User: I want to understand the surface that a 72-residue minibinder covers on a nucleotidyltransferase domain-containing protein from Cyanobacteriota, and what makes a design better there. These are the two chains.

Target: MTPPVALPIDARLQEMAALIHGVIPGSEVRLFGSRAKGTAGPDADIDLLITAPDAWLEGRNRFEVLNQLWGLLARADVSLDLLLFSERECEERRQWRSHVIGRAFREGRLLDDAL
Starting binder: RRRRRFRRDRERERLRRRFRQYLKELLEFILRMRRGGKVSRRQIRFYLRQILADLLDQLDEPLRPEEAEEVA

A model of the two together, with the target as the first chain:
Amino acid sequence: MTPPVALPIDARLQEMAALIHGVIPGSEVRLFGSRAKGTAGPDADIDLLITAPDAWLEGRNRFEVLNQLWGLLARADVSLDLLLFSERECEERRQWRSHVIGRAFREGRLLDDAL
Amino acid sequence: RRRRRFRRDRERERLRRRFRQYLKELLEFILRMRRGGKVSRRQIRFYLRQILADLLDQLDEPLRPEEAEEVA
């Protein structure tokens, strides 16, 4: 049995989380979708849900933030989907049945760039 | 009956307010870009993904018990 100790995708995910934390201090980054569930093929999207602190997001345009993150994170070799929600939006919806926030909190995993 | 209608009206207004806020932010962003050239379909699809993902819960939730009773 080969342990999954040298997965390139995990190193990429940690790098992405670190970049996101640099743009949005105090944010949380969750991987969700097929890669989080272990059903991903080699060309599967990377699906990230980003939770930003309420105060940080309140004076900002979400699409400007998403565009900045896209410019930092997008790679030609993998498709990237980013979703951005506030702490309050995540708390209100994390237990919802079908909402992407609820699914990401139930089925996803929190990416941690701390050593 | 009036309380049920009032709650549905509040839910619809909450959805409309959420959609208007997204649309306003997206429009402000697009206008600020000031590119004069085409915005790619991939970029547009990327931004619309945010809106659709938030609104999906309204499309996937089962009918409320009272709504199902009215259909019967």
């Amino acid at each position: 049995m080969t342990p999954p100790v040298a997965l390139p995708i995990d190193a990429r995910l940690q790098e992405m989380a670190a970049l996101i934390h640099g743009v949005i201090p105090g944010s949380e980054v969750r991987l969700f979708g097929s890669r989080a569930k272990g059903t991903a093929g080699p060309d599967a999207d990377i699906d990230l849900l980003i939770t930003a602190p309420d105060a940080w997001l309140e004076g900002r345009n979400r699409f400007e933030v998403l565009n900045q993150l896209w410019g930092l994170l997008a790679r030609a070799d993998v498709s990237l989907d980013l979703l951005l929600f506030s702490e309050r939006e995540c708390e209100e919806r994390r237990q919802w049945r079908s909402h992407v926030i609820g699914r990401a909190f139930r089925e996803g995993r929190l990416l941690d760039d701390a050593l | 009956r009036r309380r049920r209608r009032f709650r549905r009206d509040r839910e619809r207004e909450r959805l409309r307010r959420r959609f208007r806020q997204y649309l306003k932010e997206l429009l402000e962003f697009i206008l600020r870009m000031r590119r004069g050239g085409k915005v790619s379909r991939r970029q547009i699809r990327f931004y619309l993904r945010q809106i659709l993902a938030d609104l999906l819960d309204q499309l996937d939730e089962p009918l409320r018990p009272e709504e199902a009773e009215e259909v019967a």

What does that surface look like?

Advisor: It is a mixed patch. One target helix offers greasy F63, L66 and W70 beside polar or charged R62, E64 and N67. A strand running from D81 to F85 lies next to it, and E92, R93, W96, S98, H99 and V100 form a further edge. The binder covers this with two helices and the loop after them. Every structure here, and every verdict on binding, is computed from modelled complexes, not measured in a laboratory.

User: Start with helix 1 of the binder, where Y22 packs against target R62 and F63. What about Y to L at position 22?

Advisor: This variant underperforms the starting design by a wide margin in silico, so the starting design remains the running best. With L22, the model no longer settles on a trustworthy pose, so there are no new contacts to read. A likely reason is the loss of the aromatic ring that faced F63.

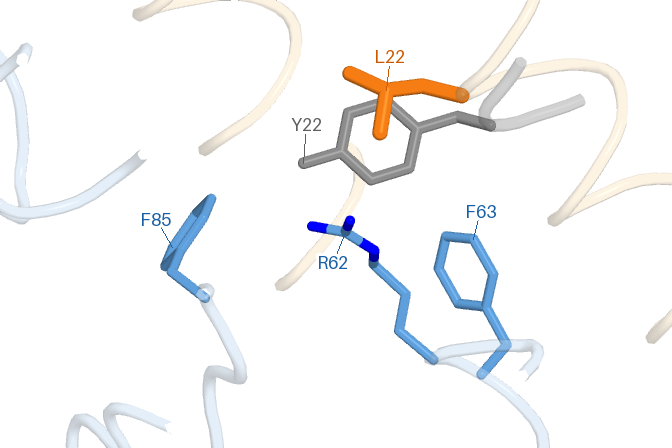
Close-up of Y to L at position 22, with the old side chain in gray, the new one in orange and target residues R62, F63 and F85 in blue. Only one of the repeated predictions is pictured each time, with dashes for its possible hydrogen bonds; the text goes by what most predictions agree on, which may be fewer bonds.

User: Next, the end of helix 2: D to G at position 57 with Q to S at position 58. D57 packs on target H99, while Q58 has no lasting contact.

Advisor: The pair outperforms the starting design in silico, and both substitutions are carried into a new running best. Yet G57 and S58 each make only faint contact with target W96 and H99. The contacts don't explain the gain, and the two changes can't be credited separately.

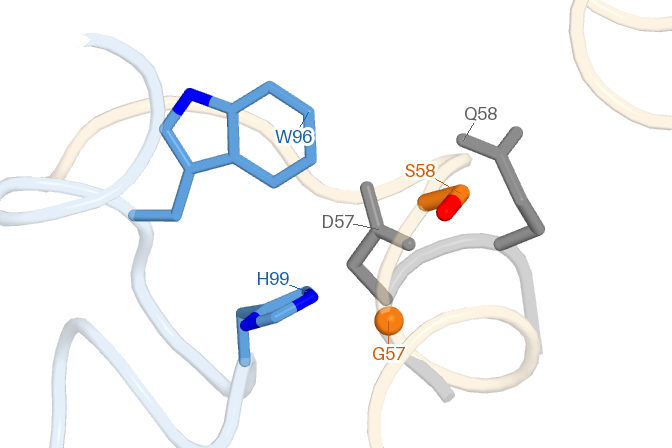
Close-up of D to G at position 57 and Q to S at position 58, with target residues W96 and H99.

User: Now the middle of helix 2: F to R at position 46 and Y to F at position 47. F46 sits against target L66, W70 and L82. Y47 packs on F63 and hydrogen-bonds to N67.

Advisor: In silico this variant outperforms the running best and replaces it, with both substitutions kept. R46 holds on to W70 but leaves L66 and L82; F47 keeps F63 but gives up the hydrogen bond to N67. Elsewhere, binder P62 now packs on target W96 and V71 on R106, while R42 leaves W70. These may help, but the local contacts alone would not forecast a gain, and the pair can't be split.

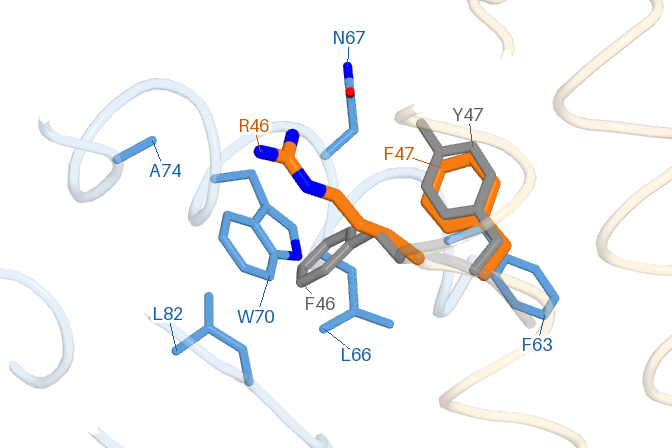
Close-up of F to R at position 46 and Y to F at position 47, with target residues F63, L66, N67, W70, A74 and L82.

User: Consider a residue away from the interface: E to R at position 11 in helix 1, which has no steady contact with the target.

Advisor: The variant outperforms the running best in silico, so R11 is carried forward. It touches nothing on the target either. The contacts that shift are distant: binder R18 now packs on target R93, and E61 packs on W96 while sitting near like-charged E92. Backbone hydrogen bonds from binder E61 to target R97 and from L63 to Q95 disappear, as does L63's packing on R97. That mixed list doesn't explain the improvement.

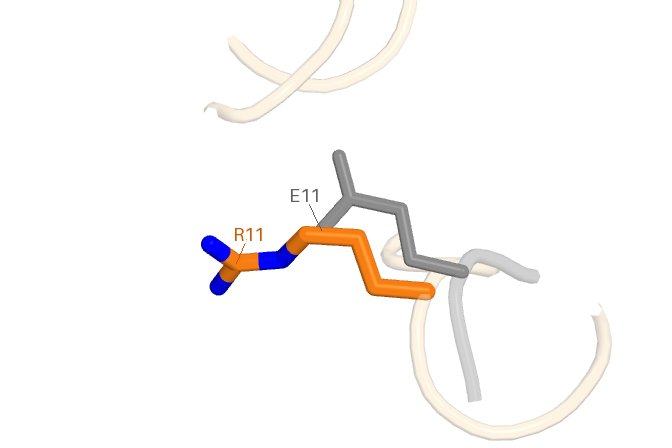
Close-up of E to R at position 11, where no target residue is close enough to be drawn.

User: What about F to V at position 29, in helix 1, together with E to Q at position 61, in the loop after helix 2?

Advisor: Together they underperform the running best in silico, which stays unchanged. F29 packs on target F63, E64 and N67; the smaller V29 loses N67. E61 packs on W96 close to E92, whereas Q61 has no steady contact. Lost packing at either site could contribute, but this variant can't say which matters.

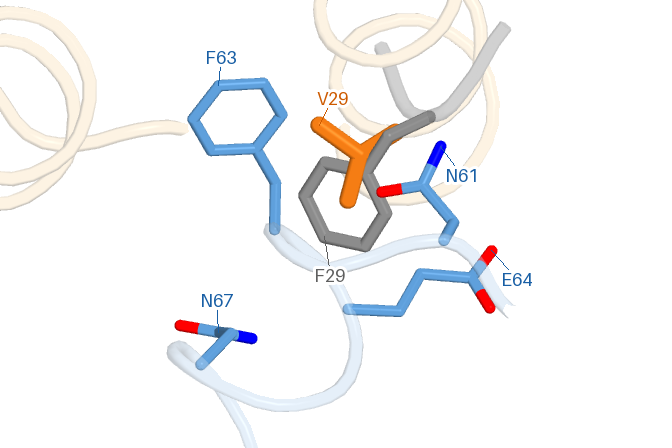
Close-up of F to V at position 29, with target residues N61, F63, E64 and N67.

User: Back to position 22, this time Y to V, paired with E to Q at position 28, also in helix 1.

Advisor: That variant also underperforms the running best in silico, and neither substitution is kept. V22 still packs on target F63, as Y22 does, and residue 28 only grazes N61 before and after. The loss of an aromatic ring beside F63 is again a plausible reason, though E to Q at position 28 is not tested alone.

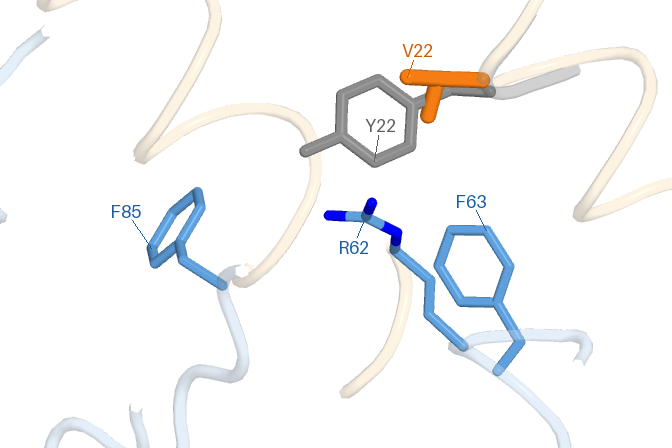
Close-up of Y to V at position 22, with target residues R62, F63 and F85.

User: In helix 2, how does F to M at position 47 fare alongside R to K at position 49?

Advisor: It matches the running best in silico, which therefore stays. M47 keeps target F63 and adds L66 and N67. K49 preserves both the packing and the salt bridge that R49 makes with D81. Swapping one hydrophobic side chain for another, and one positive charge for another, plausibly leaves the chemistry intact.

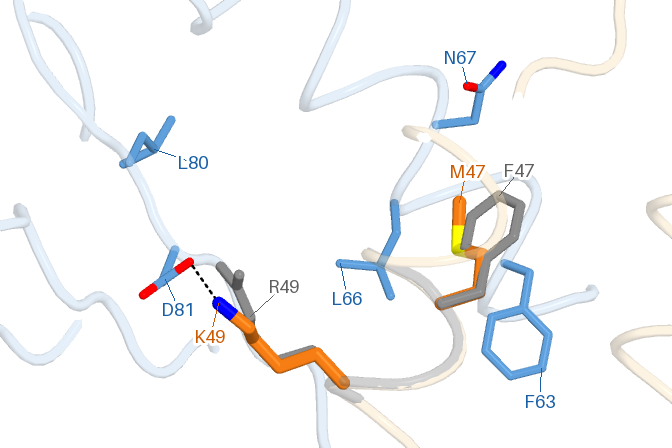
Close-up of F to M at position 47 and R to K at position 49, with target residues F63, L66, N67, L80 and D81.

User: Try R to K at position 49 with E to Q at position 61.

Advisor: The running best holds, because this combination underperforms it in silico. K49 again keeps its packing and salt bridge with target D81. Q61 still packs on W96, but the negative charge near E92 is gone. Losing a like-charge pair would normally be expected to help, so the contacts don't account for the drop.

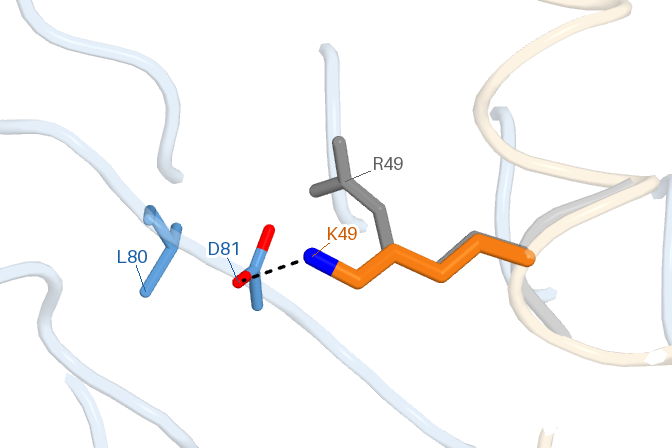
Close-up of R to K at position 49, with target residues L80 and D81.

User: And Q to H at position 50, in helix 2? Q50 packs on target L66 and hydrogen-bonds to the backbone of L84.

Advisor: No real change: the variant is level with the running best in silico, and Q50 is retained. H50 keeps L66 and the hydrogen bond to L84's backbone while adding L83 and F85. Binder Y22, Q43 and F47 also gain contacts with target R62, W70 and L66, but R49's packing on D81 and A53's on L83 are lost. Keeping the polar bond to L84 may be what makes histidine acceptable.

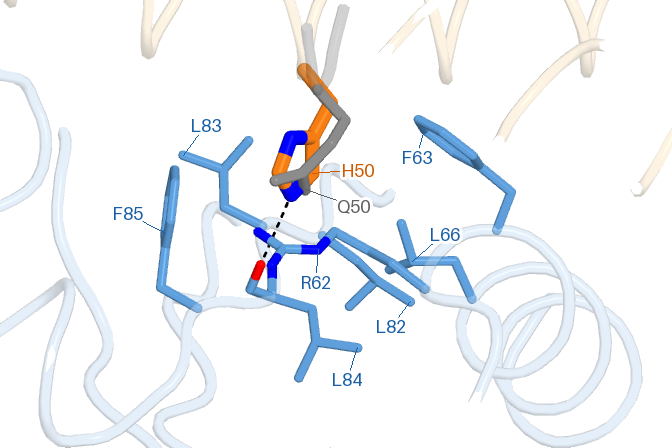
Close-up of Q to H at position 50, with target residues R62, F63, L66, L82, L83, L84 and F85.

User: What does E to Q at position 61 do by itself?

Advisor: Alone, it is enough to make the variant underperform the running best in silico, so E61 stays. Q61 still packs on target W96, and binder Q50 even gains L83. The only listed loss is the closeness to like-charged E92, so the contacts give no reason for the decline. It does show that this substitution could account for drops in the variants that share it.

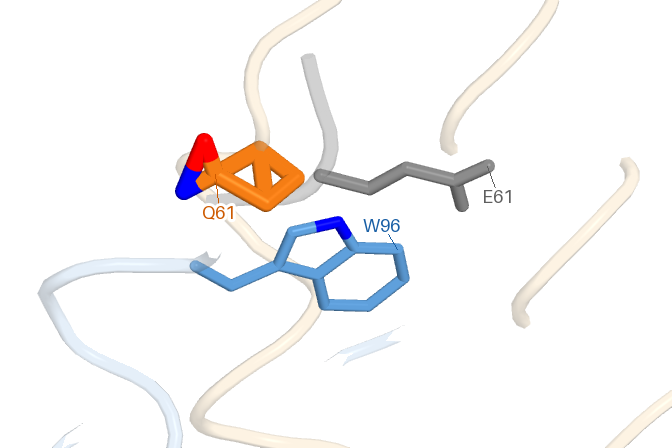
Close-up of E to Q at position 61, with target residue W96.

User: Suppose the same change comes with D to G at position 60, the neighbor at the end of helix 2.

Advisor: This variant underperforms in silico too, leaving the running best in place. D60 packs on and hydrogen-bonds to target S98; G60 only brushes it, as does Q61. Binder P62 also loses W96. Glycine has no side chain to make that polar contact, which may hurt, but Q61 already lowers the prediction alone, so G60's share is unclear.

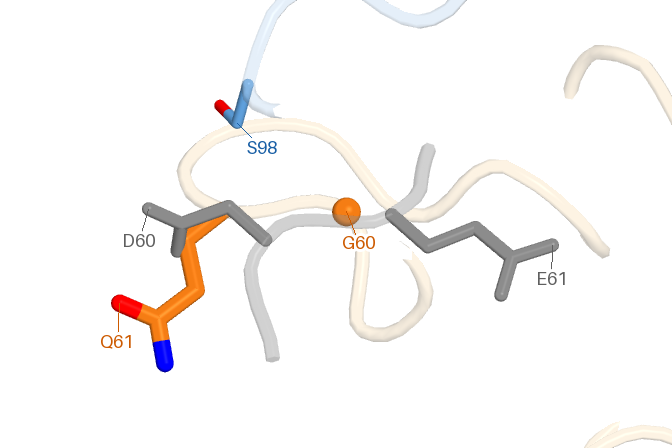
Close-up of E to Q at position 61 and D to G at position 60, with the old binder laid onto the new pose and target residue S98 shown.

User: How about Q to H at position 50 combined with E to Q at position 61?

Advisor: Paired this way, they underperform the running best in silico, and neither is adopted. H50 keeps its hydrogen bond to the backbone of target L84 and gains L83 and F85, though it leaves L66. Q61 stays on W96, while binder D60 loses its hydrogen bond to S98. Since H50 alone is neutral and Q61 alone is harmful, Q61 is the likelier source of the drop.

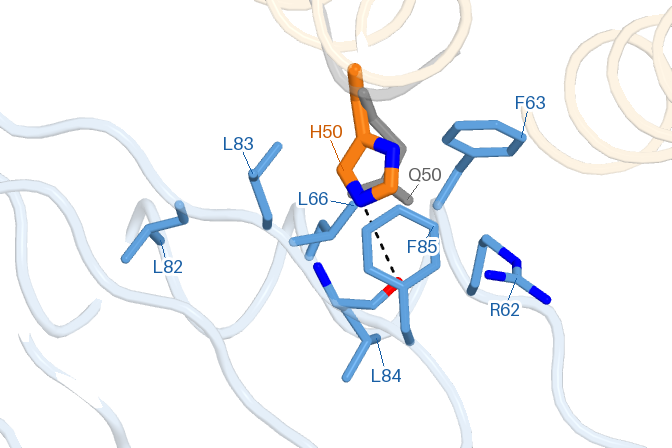
Close-up of Q to H at position 50, with target residues R62, F63, L66, L82, L83, L84 and F85.

User: Two more helix 2 positions: Q to K at 43 and R to M at 46.

Advisor: The result is on a par with the running best in silico, which is left as it is. K43 keeps the hydrogen bond to target N67 and adds packing there. M46 keeps W70 and gains L66. Both R46 and M46 can lie against W70, which plausibly explains why a charge is not essential at position 46.

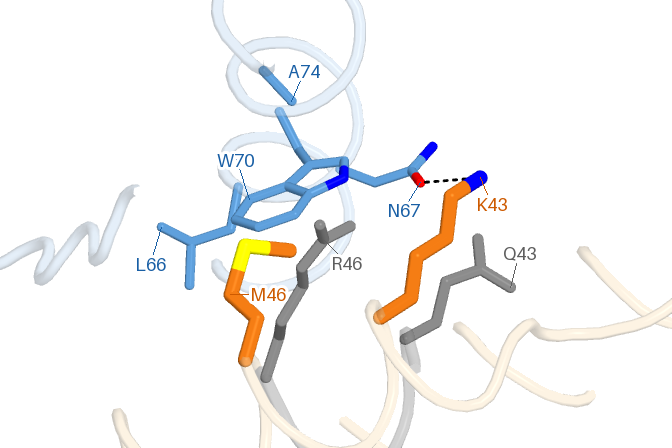
Close-up of R to M at position 46 and Q to K at position 43, with target residues L66, N67, W70 and A74.

User: What if helix 1 takes two tryptophans, R to W at position 18 and E to W at position 25?

Advisor: The double variant underperforms the running best in silico, so R18 and E25 remain. W18 packs on target R93 and W96. W25 keeps its backbone hydrogen bond to N61 and its packing on N61, R62 and F63, but loses the side-chain hydrogen bond to R62's backbone. Elsewhere, D60 loses S98 and P62 loses W96. Bulk may be disturbing the fit, but the contacts don't settle which tryptophan is responsible.

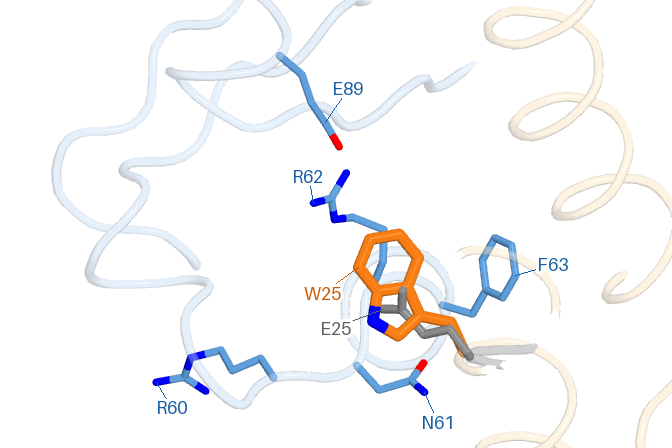
Close-up of E to W at position 25, with target residues R60, N61, R62, F63 and E89.

User: Then F to E at position 47 with Q to V at position 50?

Advisor: In silico, this one underperforms, and the running best is unchanged. E47 lies against target F63 and L66, while V50 packs on L83 but loses the hydrogen bond to L84's backbone. A charge on a greasy patch and the loss of a polar partner are both plausible costs, and the pair doesn't separate them.

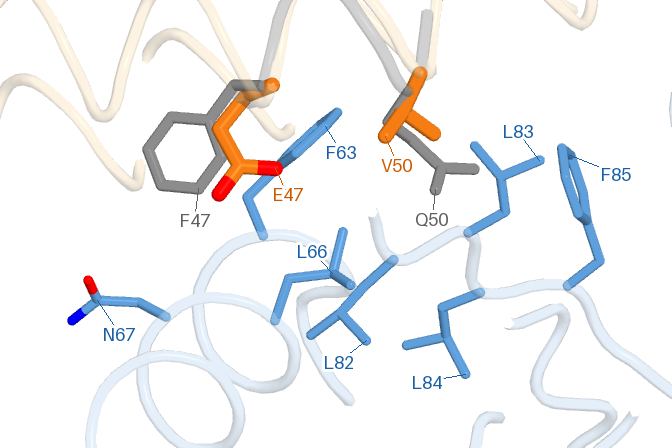
Close-up of Q to V at position 50 and F to E at position 47, with target residues F63, L66, N67, L82, L83, L84 and F85.

User: In the loop, consider E to Q at position 61 with P to V at position 62.

Advisor: The running best survives again, since this variant underperforms it in silico. Q61 still packs on target W96, but V62 loses the contact P62 makes there. That loss may matter; however, Q61 alone already brings a drop, so the effect of V62 remains open.

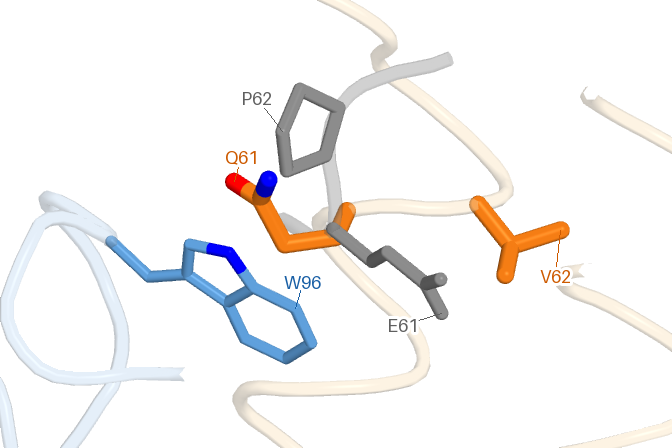
Close-up of E to Q at position 61 and P to V at position 62, with target residue W96.

User: What happens with L to F at position 26, in helix 1, and D to R at position 54, in helix 2?

Advisor: The variant underperforms the running best by a wide margin in silico, and neither change is kept. F26 still packs on target F63, as L26 does. D54 has a salt bridge with R93, hydrogen bonds to H99 and packing on F85 and H99. R54 forms a salt bridge with E89 instead, but loses the one with R93 and sits near like-charged R62. Reversing the charge is the likelier problem, though not an isolated one.

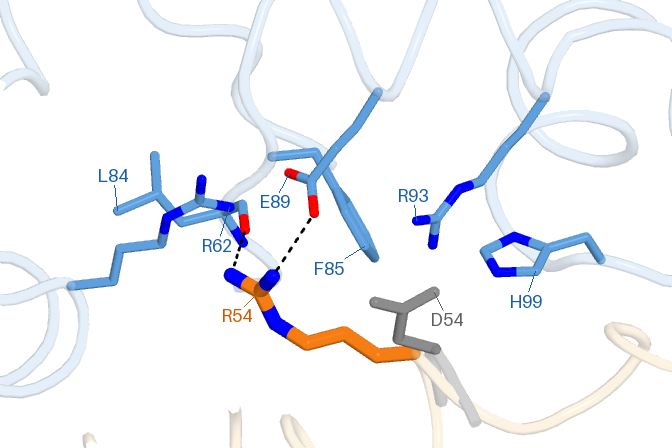
Close-up of D to R at position 54, with target residues R62, L84, F85, E89, R93 and H99.

User: And E to M at position 25 with R to Q at position 32, both in helix 1?

Advisor: Here the prediction barely moves: the variant performs equally in silico, and the running best stays. M25 keeps the backbone hydrogen bond to target N61 and the packing on N61, R62 and F63, but not the side-chain bond to R62's backbone. Q32 loses the salt bridge with E64 and only grazes it. Retained packing may compensate, so neither lost polar contact looks essential in this pairing.

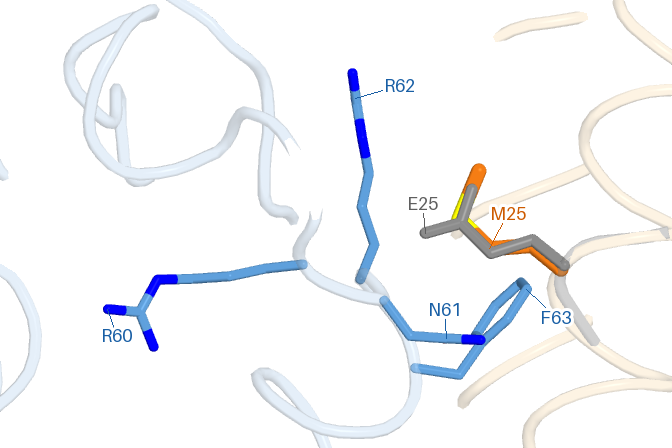
Close-up of E to M at position 25, with target residues R60, N61, R62 and F63.

User: Finally, E to Y at position 25 with D to R at position 54?

Advisor: It falls far short, underperforming the running best by a wide margin in silico. The model finds no trustworthy pose, so contacts at Y25 and R54 can't be read. Losing the negative charge that faces target R93 is a plausible reason, but Y25 may contribute too.

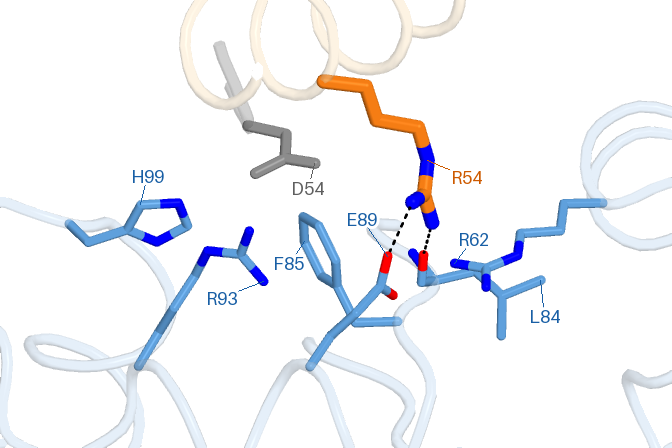
Close-up of D to R at position 54, with target residues R62, L84, F85, E89, R93 and H99.

User: Which design is the overall best?

Advisor: It is the one carrying R11, R46, F47, G57 and S58, and it outperforms the starting design by a wide margin in silico.

Best design: RRRRRFRRDRRRERLRRRFRQYLKELLEFILRMRRGGKVSRRQIRRFLRQILADLLGSLDEPLRPEEAEEVA

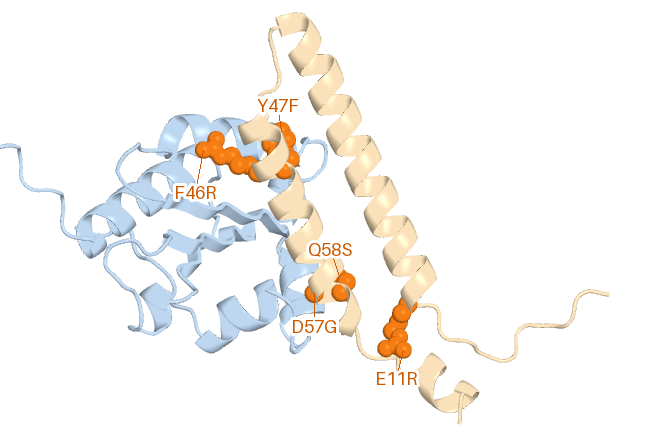
The whole final complex, with the target in pale blue, the binder in pale orange and the side chains that differ from the start as orange spheres.

User: So what does this target want from a binder?

Advisor: The predictions favor a greasy center with matched charges around it. Around target F63, keep an aromatic at position 22: leucine alone fares far worse, and valine does worse in a pair. L26 and F29 also pack there, though their replacements were only tried in combination. Position 47 accepts F or M, while glutamate is best avoided, with the caution that it came with V50.

Position 46 needs a side chain that can lie on target W70, and R or M serves. At position 49, a positive charge, R or K, suits target D81. Position 50 favors a side chain that can hydrogen-bond to L84's backbone, Q or H. Position 54 favors an acid facing target R93 and H99; both variants with arginine there drop sharply, though each carries a second change.

Keep E61, since glutamine lowers the prediction even alone, for reasons the contacts don't show. D60 and P62 are sensible to keep for their contacts with S98 and W96, but their own weight is untested. Position 25 tolerates M alongside Q32, whereas tryptophans at 18 and 25 together do not pay off. Small residues at 57 and 58 are favored as a pair, and R11 helps without touching the target, a reminder that a contact list doesn't capture everything behind a prediction.